Editing a minibinder against a Streptococcus polysaccharide deacetylase family protein

Target sequence: MVALTFDDGPNPATTNQALDTLSKYGIKATFFVLGKNVSGNEEILKRMKSDGHVIGNHSWSHPVLSKLSLDEAKKQITDTEDALTKVLGSSSKLMRPPYGAITDDIRNSLDLSFIMWDVDSLDWKSKNEAAILTEIQRQVRNGSIILMHDIHAETVNALPKIIDYLKEQGYHFVTVPEMLNSRLKAHELFYDRDQ

Starting binder sequence: DELKRVKKELKEVNDELLEVDKEVAYARNRKFVWKRRLKTPDKKDVKMTKSYYESYKKELAKLEVEESKIEKVNDFYKKKLKKVKKKLGEA

Folding the sequences together gives this model.
């Protein structure tokens, strides 16, 4: 099993293409969205939920949370929780820290599960379809949580080839809650199926 | 005029510090992920996994040195700004 995850959305230019591809393949994924991107993208978010995807918190504005005061870091997260709950009616209780940077104090102060990654596609750096696929091929293994960004055209354009490769290798696709199941606990960090 | 120049220098150093802070955070996470992979039972990949881990450890150390250097320059301009403001406010 593998979990496809996408950070920094929604982006009206690219996120719907990612959703179209996932729907075509019958795949559910997990999206970690920025609070600043909620306003004006409510319909994309409702589509994500209706399509069966899980929507998690990626802070409001993508700061290095560990460089903020505790109150400022919590506000980044709680404002985003409020915005998502207003649009979607519920919270997944999942959060991914920008850059993977979070302190124990922040984690322990919030009733959320913190989702990291095992496979970094490096899509944000390479901006190249073939390079993105190559990085996933090099790193992926059973139980991997794969980091991608649905805000990049190259990523969403590569997605069919990424899915085809992973299916060819015998992986099935799950959301992060499906992968972790009863292992999900508040305040904890999760890097892959095994934690 | 001195105030304006010092403010400009502080902004430039602070922007540089913000960028290196992002790189350090990402590099720290990558080192940790590959340290966890060293627990992999597949012995065929142990040497390759160690090589990646050591490379990322070296990358983080280099970035932490650069971060420390930029932090010192940032502190210098913060102190200079306070002195310039005090001089103007006490005249």
């Amino acid at each position: 099993m593998v979990a496809l995850t996408f950070d920094d959305g929604p982006n009206p230019a690219t996120t719907n293409q990612a959703l179209d591809t996932l729907s075509k393949y019958g795949i559910k994924a997990t999206f970690f969205v920025l609070g600043k991107n909620v306003s004006g993208n409510e319909e994309i978010l409702k589509r994500m939920k209706s399509d069966g995807h899980v929507i998690g918190n990626h802070s409001w504005s993508h700061p290095v949370l560990s460089k903020l005061s505790l109150d400022e870091a919590k506000k980044q997260i709680t404002d985003t929780e409020d915005a998502l709950t207003k649009v979607l009616g519920s919270s997944s209780k999942l959060m991914r820290p920008p850059y993977g940077a979070i302190t124990d104090d922040i984690r322990n102060s919030l009733d959320l599960s913190f989702i990291m990654w095992d496979v970094d596609s490096l899509d944000w750096k390479s901006k190249n379809e073939a390079a993105i696929l190559t990085e996933i091929q090099r790193q992926v293994r059973n139980g991997s949580i794969i980091l991608m960004h649905d805000i990049h055209a190259e990523t969403v354009n590569a997605l069919p080839k990424i899915i085809d490769y992973l299916k060819e290798q015998g992986y099935h696709f799950v959301t992060v809650p499906e992968m972790l199941n009863s292992r999900l606990k508040a305040h904890e960090l999760f890097y892959d199926r095994d934690q | 005029d001195e105030l304006k120049r010092v403010k400009k220098e502080l902004k430039e150093v602070n922007d540089e510090l913000l960028e290196v802070d992002k790189e350090v955070a990402y590099a720290r996470n990558r080192k940790f992920v590959w340290k966890r992979r060293l627990k992999t039972p597949d012995k065929k990949d142990v040497k390759m996994t160690k090589s990646y881990y050591e490379s990322y450890k070296k990358e983080l150390a280099k970035l932490e040195v650069e971060e420390s250097k930029i932090e010192k320059v940032n502190d210098f301009y913060k102190k200079k700004l306070k002195k310039v403001k005090k001089k103007l406010g006490e005249a």

The 91-residue binder met the target mainly through its first helix, which lay along the target's Lys67, Tyr99, Trp117, Trp124 and Tyr191 and reached Asp118, Gln139 and Asp192. The following loop touched target Arg141, and the second helix touched target Arg138 and Lys67. All structures and outcomes here were computed, and no measured affinity supports them. Edits always refer to binder residues.

Step 1 made E54D, D75N and Y77W, at second-helix positions with no steady hold on the target. The variant ranked worse. The new side chains made no lasting contact either. Binder Glu59 gained a salt bridge to target Arg138, while binder Thr40 lost its hydrogen bond to target Arg141 and binder Tyr52 stopped packing on Arg138, suggesting an indirect shift in the fit.

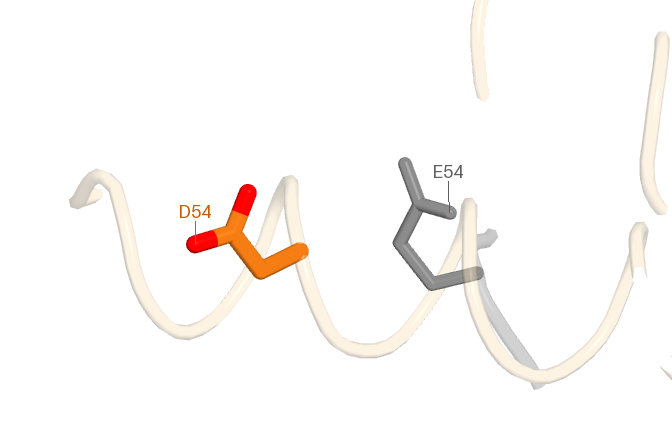
E54D with the old binder laid onto the new pose, old side chain gray and new orange; target residues, blue in these close-ups, are too distant to appear. Each close-up shows one of several predicted models, with close polar atoms joined by dashes; the description keeps to bonds found in a majority of the models.

Step 2 tried Y56K, replacing a second-helix tyrosine that only grazed target Arg138. Predicted binding was far weaker, and no reliable pose emerged. A positive charge near Arg138 may have been unfavorable, or the ring may have supported the binder's own fold.

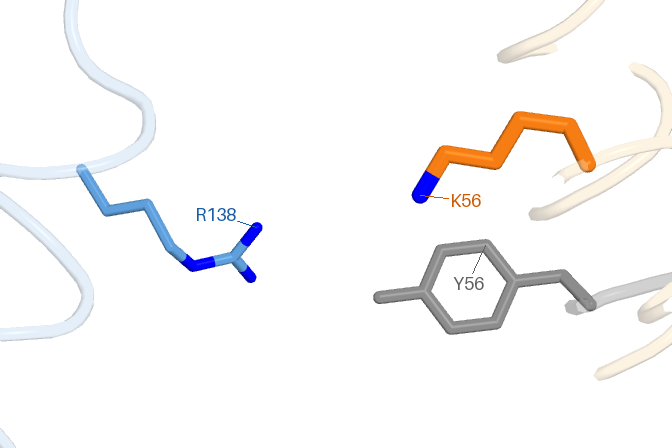
Y56K near target Arg138, with the variant laid onto the earlier design's pose.

Step 3 combined K22N, A25D and N29M on the first helix. Lys22 and Ala25 had rested on target Tyr99, and Asn29 on target Trp117. This design was far inferior by the score and could not be placed with confidence. Burying an aspartate against an aromatic ring could be costly, but the edits were not separated.

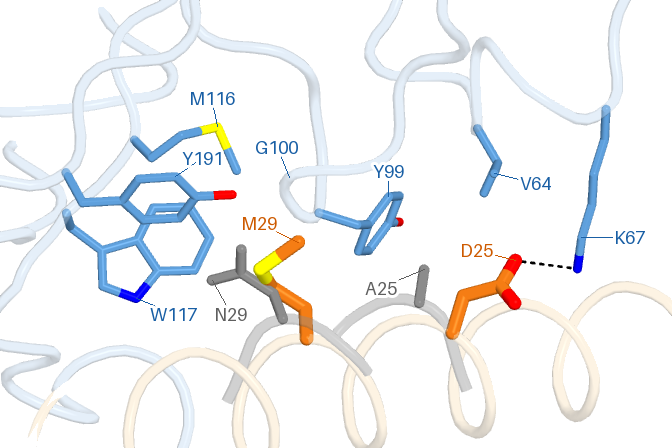
N29M and A25D near target Tyr99, Gly100 and Trp117.

Step 4 made Y26V, F32M and Y52W. Tyr26 had packed against target Tyr99, Trp117 and Trp124, Phe32 against target Tyr191, and Tyr52 against target Arg138, with which it also hydrogen-bonded. The result ranked worse. Met32 still met Tyr191, but Val26 only brushed Tyr99 and Trp124, and Trp52 had no stable partner. Valine was probably too short to span the aromatic patch, though the loss at 52 may also have mattered.

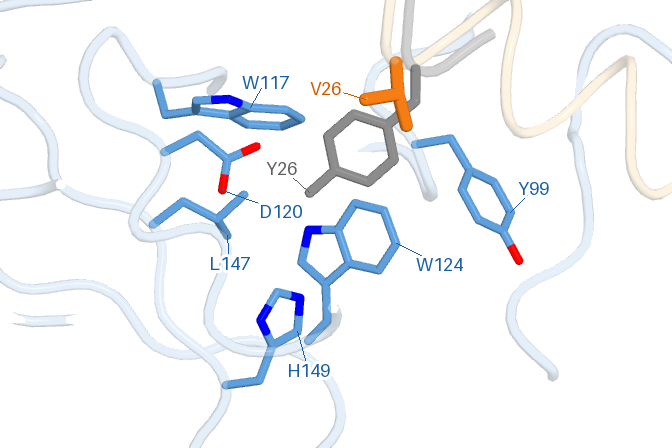
Y26V beside target Tyr99, Trp117 and Trp124.

Step 5 tested A25K, where the alanine sat against target Tyr99. The ranking hardly moved, so the starting design stayed. Lysine lay across target Val64, Tyr99 and Ala101. There was evidently room for a long, flexible chain, but the extra contact brought no clear benefit.

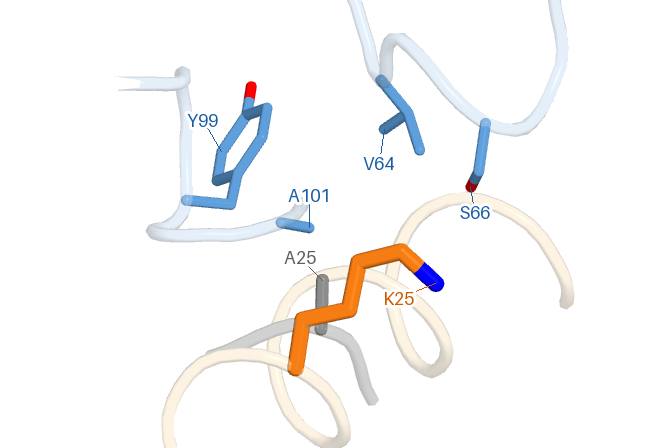
A25K among target Val64, Tyr99 and Ala101.

Step 6 brought D21V, K22N and E71N. Asp21 had packed on target Lys67 and formed a salt bridge with it, Lys22 lay on target Tyr99, and Glu71 skimmed Lys67. The variant was predicted to bind more weakly. Val21 met target Val64 instead, Asn22 kept Tyr99, and Asn71 had no steady contact. Losing the Lys67 charge pair may have contributed, although binder Arg30 gained one with target Asp120.

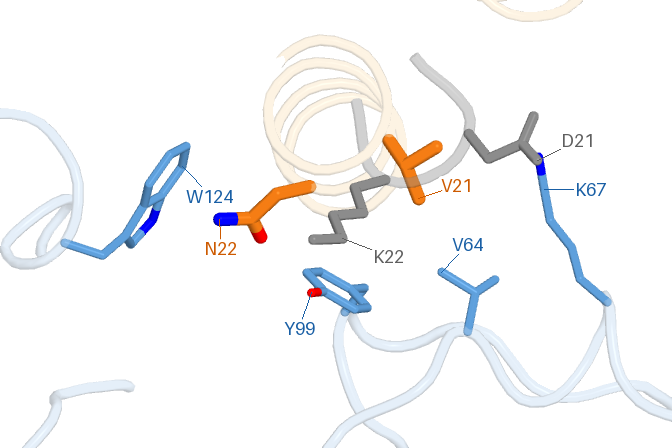
K22N and D21V near target Val64, Lys67 and Tyr99.

Step 7 was N29F, at the asparagine resting on target Trp117. By the score it was inferior. The ring reached target Gly100, Met116, Trp117 and Tyr191, but binder Tyr26 came off target Tyr99, and the Thr40 hydrogen bond and Tyr52 packing were again lost. The bulky ring probably made its own contacts by displacing others.

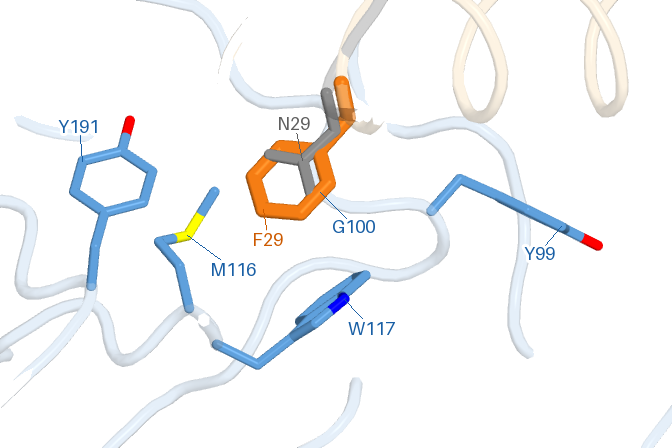
N29F against target Gly100, Met116, Trp117 and Tyr191.

Step 8 joined A25M, Y26N and R36W. Ala25 and Tyr26 had covered the aromatic patch around target Tyr99. Arg36 had packed on target Tyr191, paired with Asp192 and hydrogen-bonded to the Gln195 backbone. The design ranked far worse and gave no trustworthy pose. Shortening residue 26 and removing the charge at 36 plausibly weakened two anchors at once.

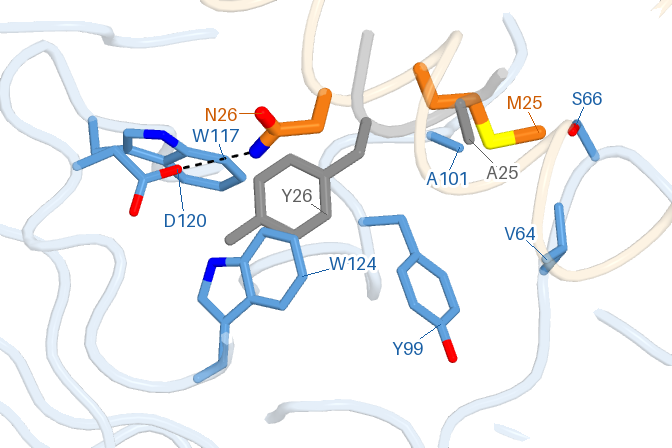
Y26N and A25M near target Tyr99, Trp117 and Trp124.

Step 9 applied W34D, R37Y and Y56R. Trp34 had leaned on target Gln139, and Tyr56 had grazed target Arg138. Arg37 had formed a salt bridge with target Asp118, hydrogen-bonded to the backbones of Asp118 and Gln139, and packed on Arg141 despite their like charges. Modelled binding was much weaker, with no dependable pose. Tyrosine cannot supply that salt bridge, but position 56 had also turned positive again, so the cause remained open.

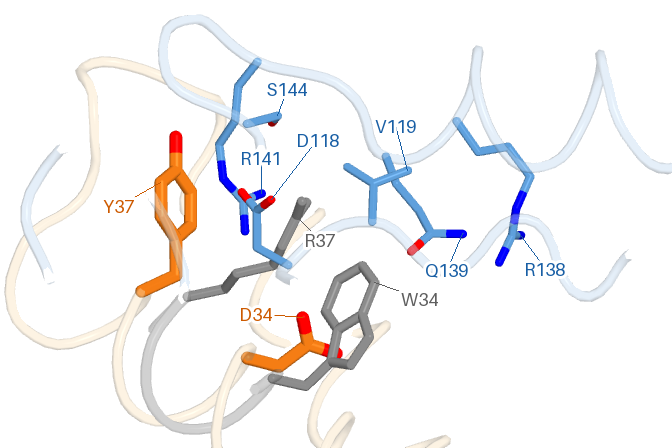
R37Y and W34D near target Asp118, Gln139 and Arg141.

Step 10 tried Y26K, at the tyrosine spanning target Tyr99, Trp117 and Trp124. It ranked about level and was not kept. Lysine held Tyr99 and Trp124, and binder Arg30 gained contacts with target Asp120 and Trp124, while the Asp21 salt bridge was among the losses. A long chain could apparently stand in for the ring, perhaps helped by the attraction between cations and aromatic faces.

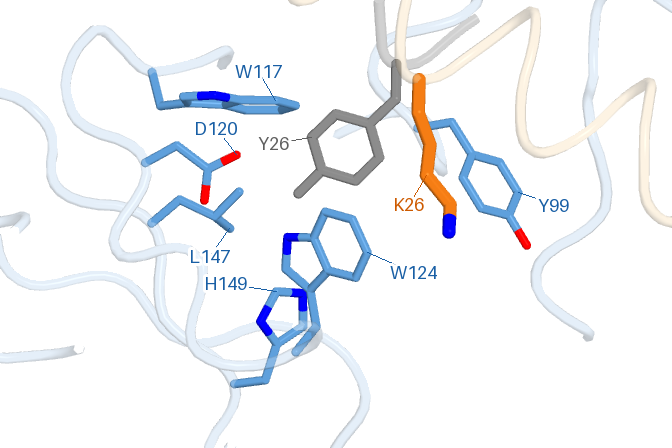
Y26K beside target Tyr99, Trp117 and Trp124.

Step 11 made E71L, at a second-helix glutamate in marginal contact with target Lys67. The variant was predicted to bind more tightly and became the best design so far. Leu71 had no steady target contact, so the interface did not explain the gain. Leucine favors helices and may have steadied the binder itself.

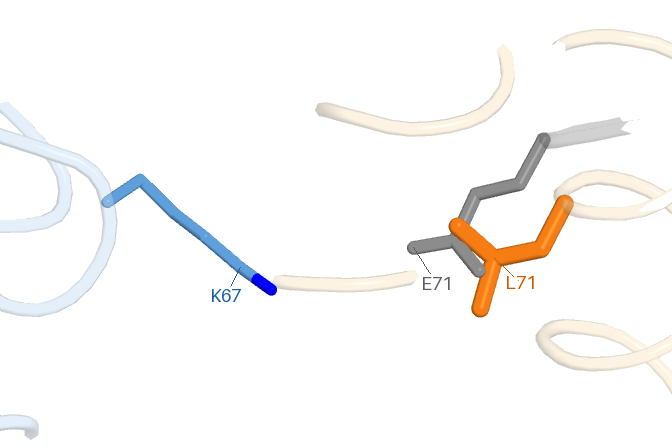
E71L near target Lys67.

Step 12 added A25V, F32W and E67D to that design. Ala25 had touched target Tyr99 and Phe32 target Tyr191, while binder Glu67 now only grazed target Lys67. The ranking fell a long way. Val25 met target Tyr99 and Ala101, Trp32 stayed on Tyr191, and Asp67 lost touch. Binder Tyr56 also gave up a hydrogen bond to target Arg138. These modest changes hardly explained the drop, though valine and aspartate suit helices less well than the residues they replaced.

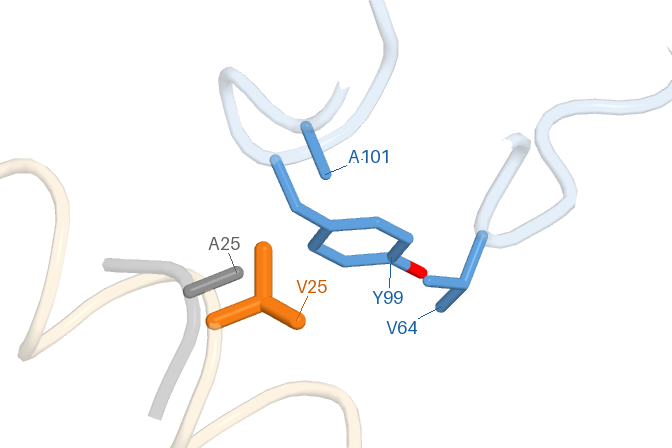
A25V beside target Val64, Tyr99 and Ala101.

Step 13 combined N29T, V33I and Y52R. Asn29 had packed on target Trp117, Val33 on target Asp118 and Tyr191, and Tyr52 on target Arg138. The design was superior by the score, and all three edits were carried forward with E71L. Thr29 hydrogen-bonded to the backbone of target Tyr99 and Gly100 while packing on Gly100 and Trp117. Ile33 lay against target Trp117 and Tyr191, and Arg52 formed a salt bridge with target Glu135 despite the nearby Arg138. A compact polar group, more hydrophobic packing and a new charge pair could each have helped, but none was tested alone.

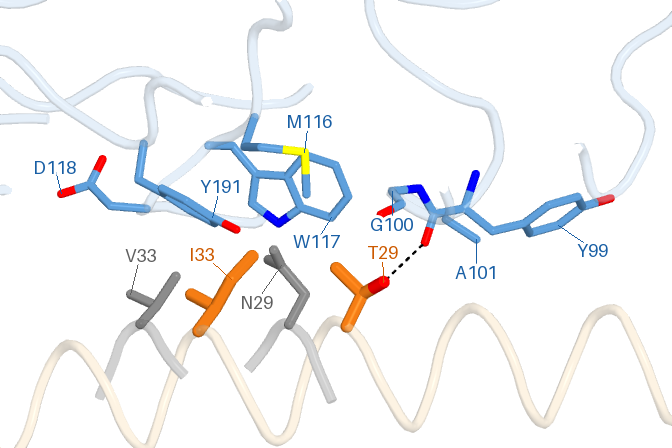
N29T and V33I near target Tyr99, Gly100, Trp117 and Tyr191.

Step 14 made F32Y, P41K and Y56F. Phe32 had rested on target Tyr191, Pro41 in the loop had brushed target Arg141, and Tyr56 now lacked a steady partner. Predicted binding was essentially unchanged, and the edits were dropped. Tyr32 kept the ring contact, while Lys41 and Phe56 made no lasting ones. The hydroxyl groups at 32 and 56 seemed to matter little.

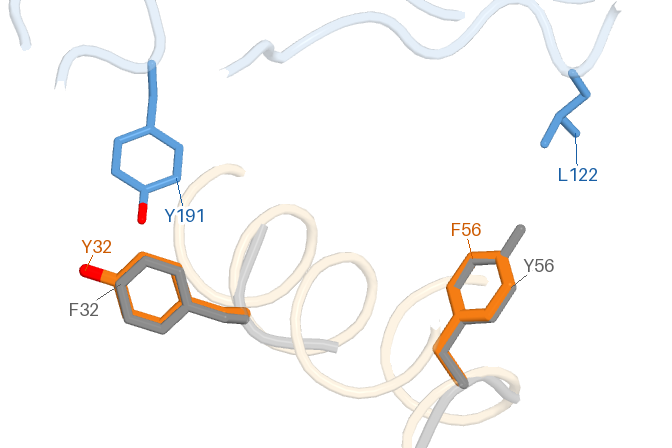
F32Y and Y56F with target Leu122 and Tyr191.

Step 15 tried D21A, D45E and M48A. In the best design so far, Asp21 only packed on target Lys67, Asp45 paired with target Arg141, and Met48 lay on target Arg138. The score was similar, so nothing was adopted. Ala21 still met Lys67, Glu45 just reached Arg138, and Ala48 lost contact. The original side chains appeared dispensable in this setting.

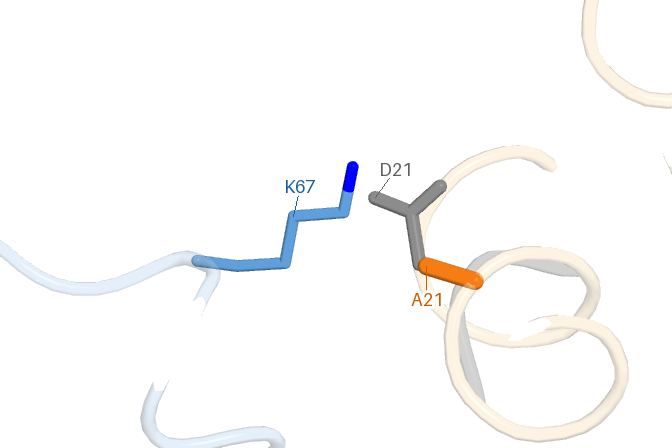
D21A beside target Lys67.

Step 16 applied R37Y, T40Y and D42E. Arg37 had held target Asp118 and Gln139, while in the loop Thr40 hydrogen-bonded to target Arg141 and Asp42 packed against it. This variant ranked worse. Tyr37 kept a hydrogen bond to the Asp118 backbone and packed on Asp118 and Arg141, but lost the salt bridge and Gln139. Neither Tyr40 nor Glu42 held the target. Dismantling this polar network was the likely cost.

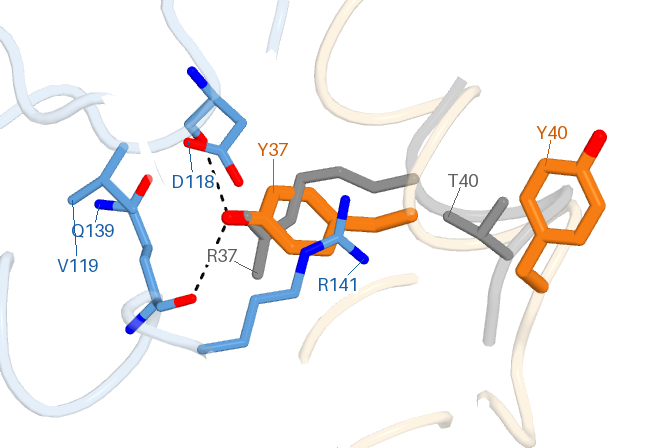
R37Y and T40Y near target Asp118, Gln139 and Arg141.

Step 17 tested M48A alone, shortening the second-helix methionine that lay on target Arg138. It ranked much the same and was not retained. Alanine no longer touched the target, suggesting that this packing contributed little.

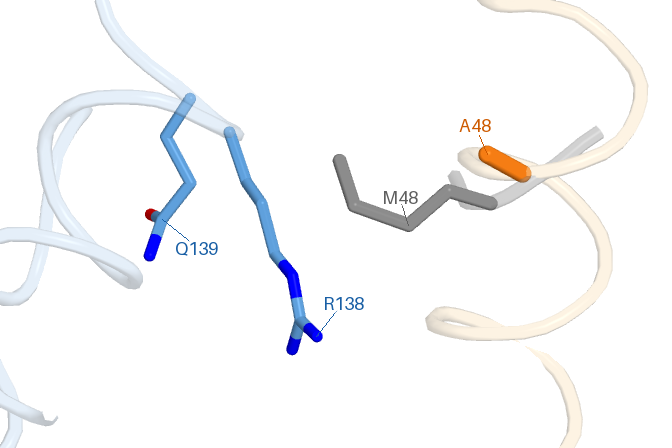
M48A near target Arg138 and Gln139.

The best design overall came from step 13 and carried N29T, V33I, Y52R and E71L. It ranked far better than the start and had a confidently predicted interface.

Final binder sequence: DELKRVKKELKEVNDELLEVDKEVAYARTRKFIWKRRLKTPDKKDVKMTKSRYESYKKELAKLEVEESKILKVNDFYKKKLKKVKKKLGEA

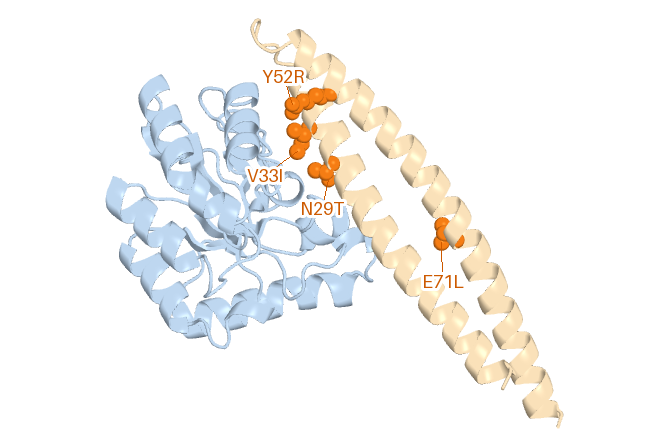
The whole final complex, with the target pale blue, the binder pale orange and the side chains that differ from the start as orange spheres.

The predictions favored a first helix fitted closely to the target's Tyr99, Trp117, Trp124 and Tyr191. That meant a long or aromatic side chain at binder position 26, a compact hydrogen-bonding threonine at 29, a phenylalanine or tyrosine at 32 and an isoleucine at 33. Beside this patch, the best design used Arg36, Arg37 and Arg52 to pair with target Asp192, Asp118 and Glu135, and Thr40 to hold target Arg141. Support for most of these choices came from grouped edits. Leucine at 71 helped on its own without steady target contact, while position 48 tolerated alanine and position 25 lysine.

The predictions argued against phenylalanine at 29 and lysine at 56 and, less directly, against short residues at 26 or the loss of the arginines at 36 and 37. Added contacts were not enough by themselves, and the favored edits left the first helix's main anchors in place.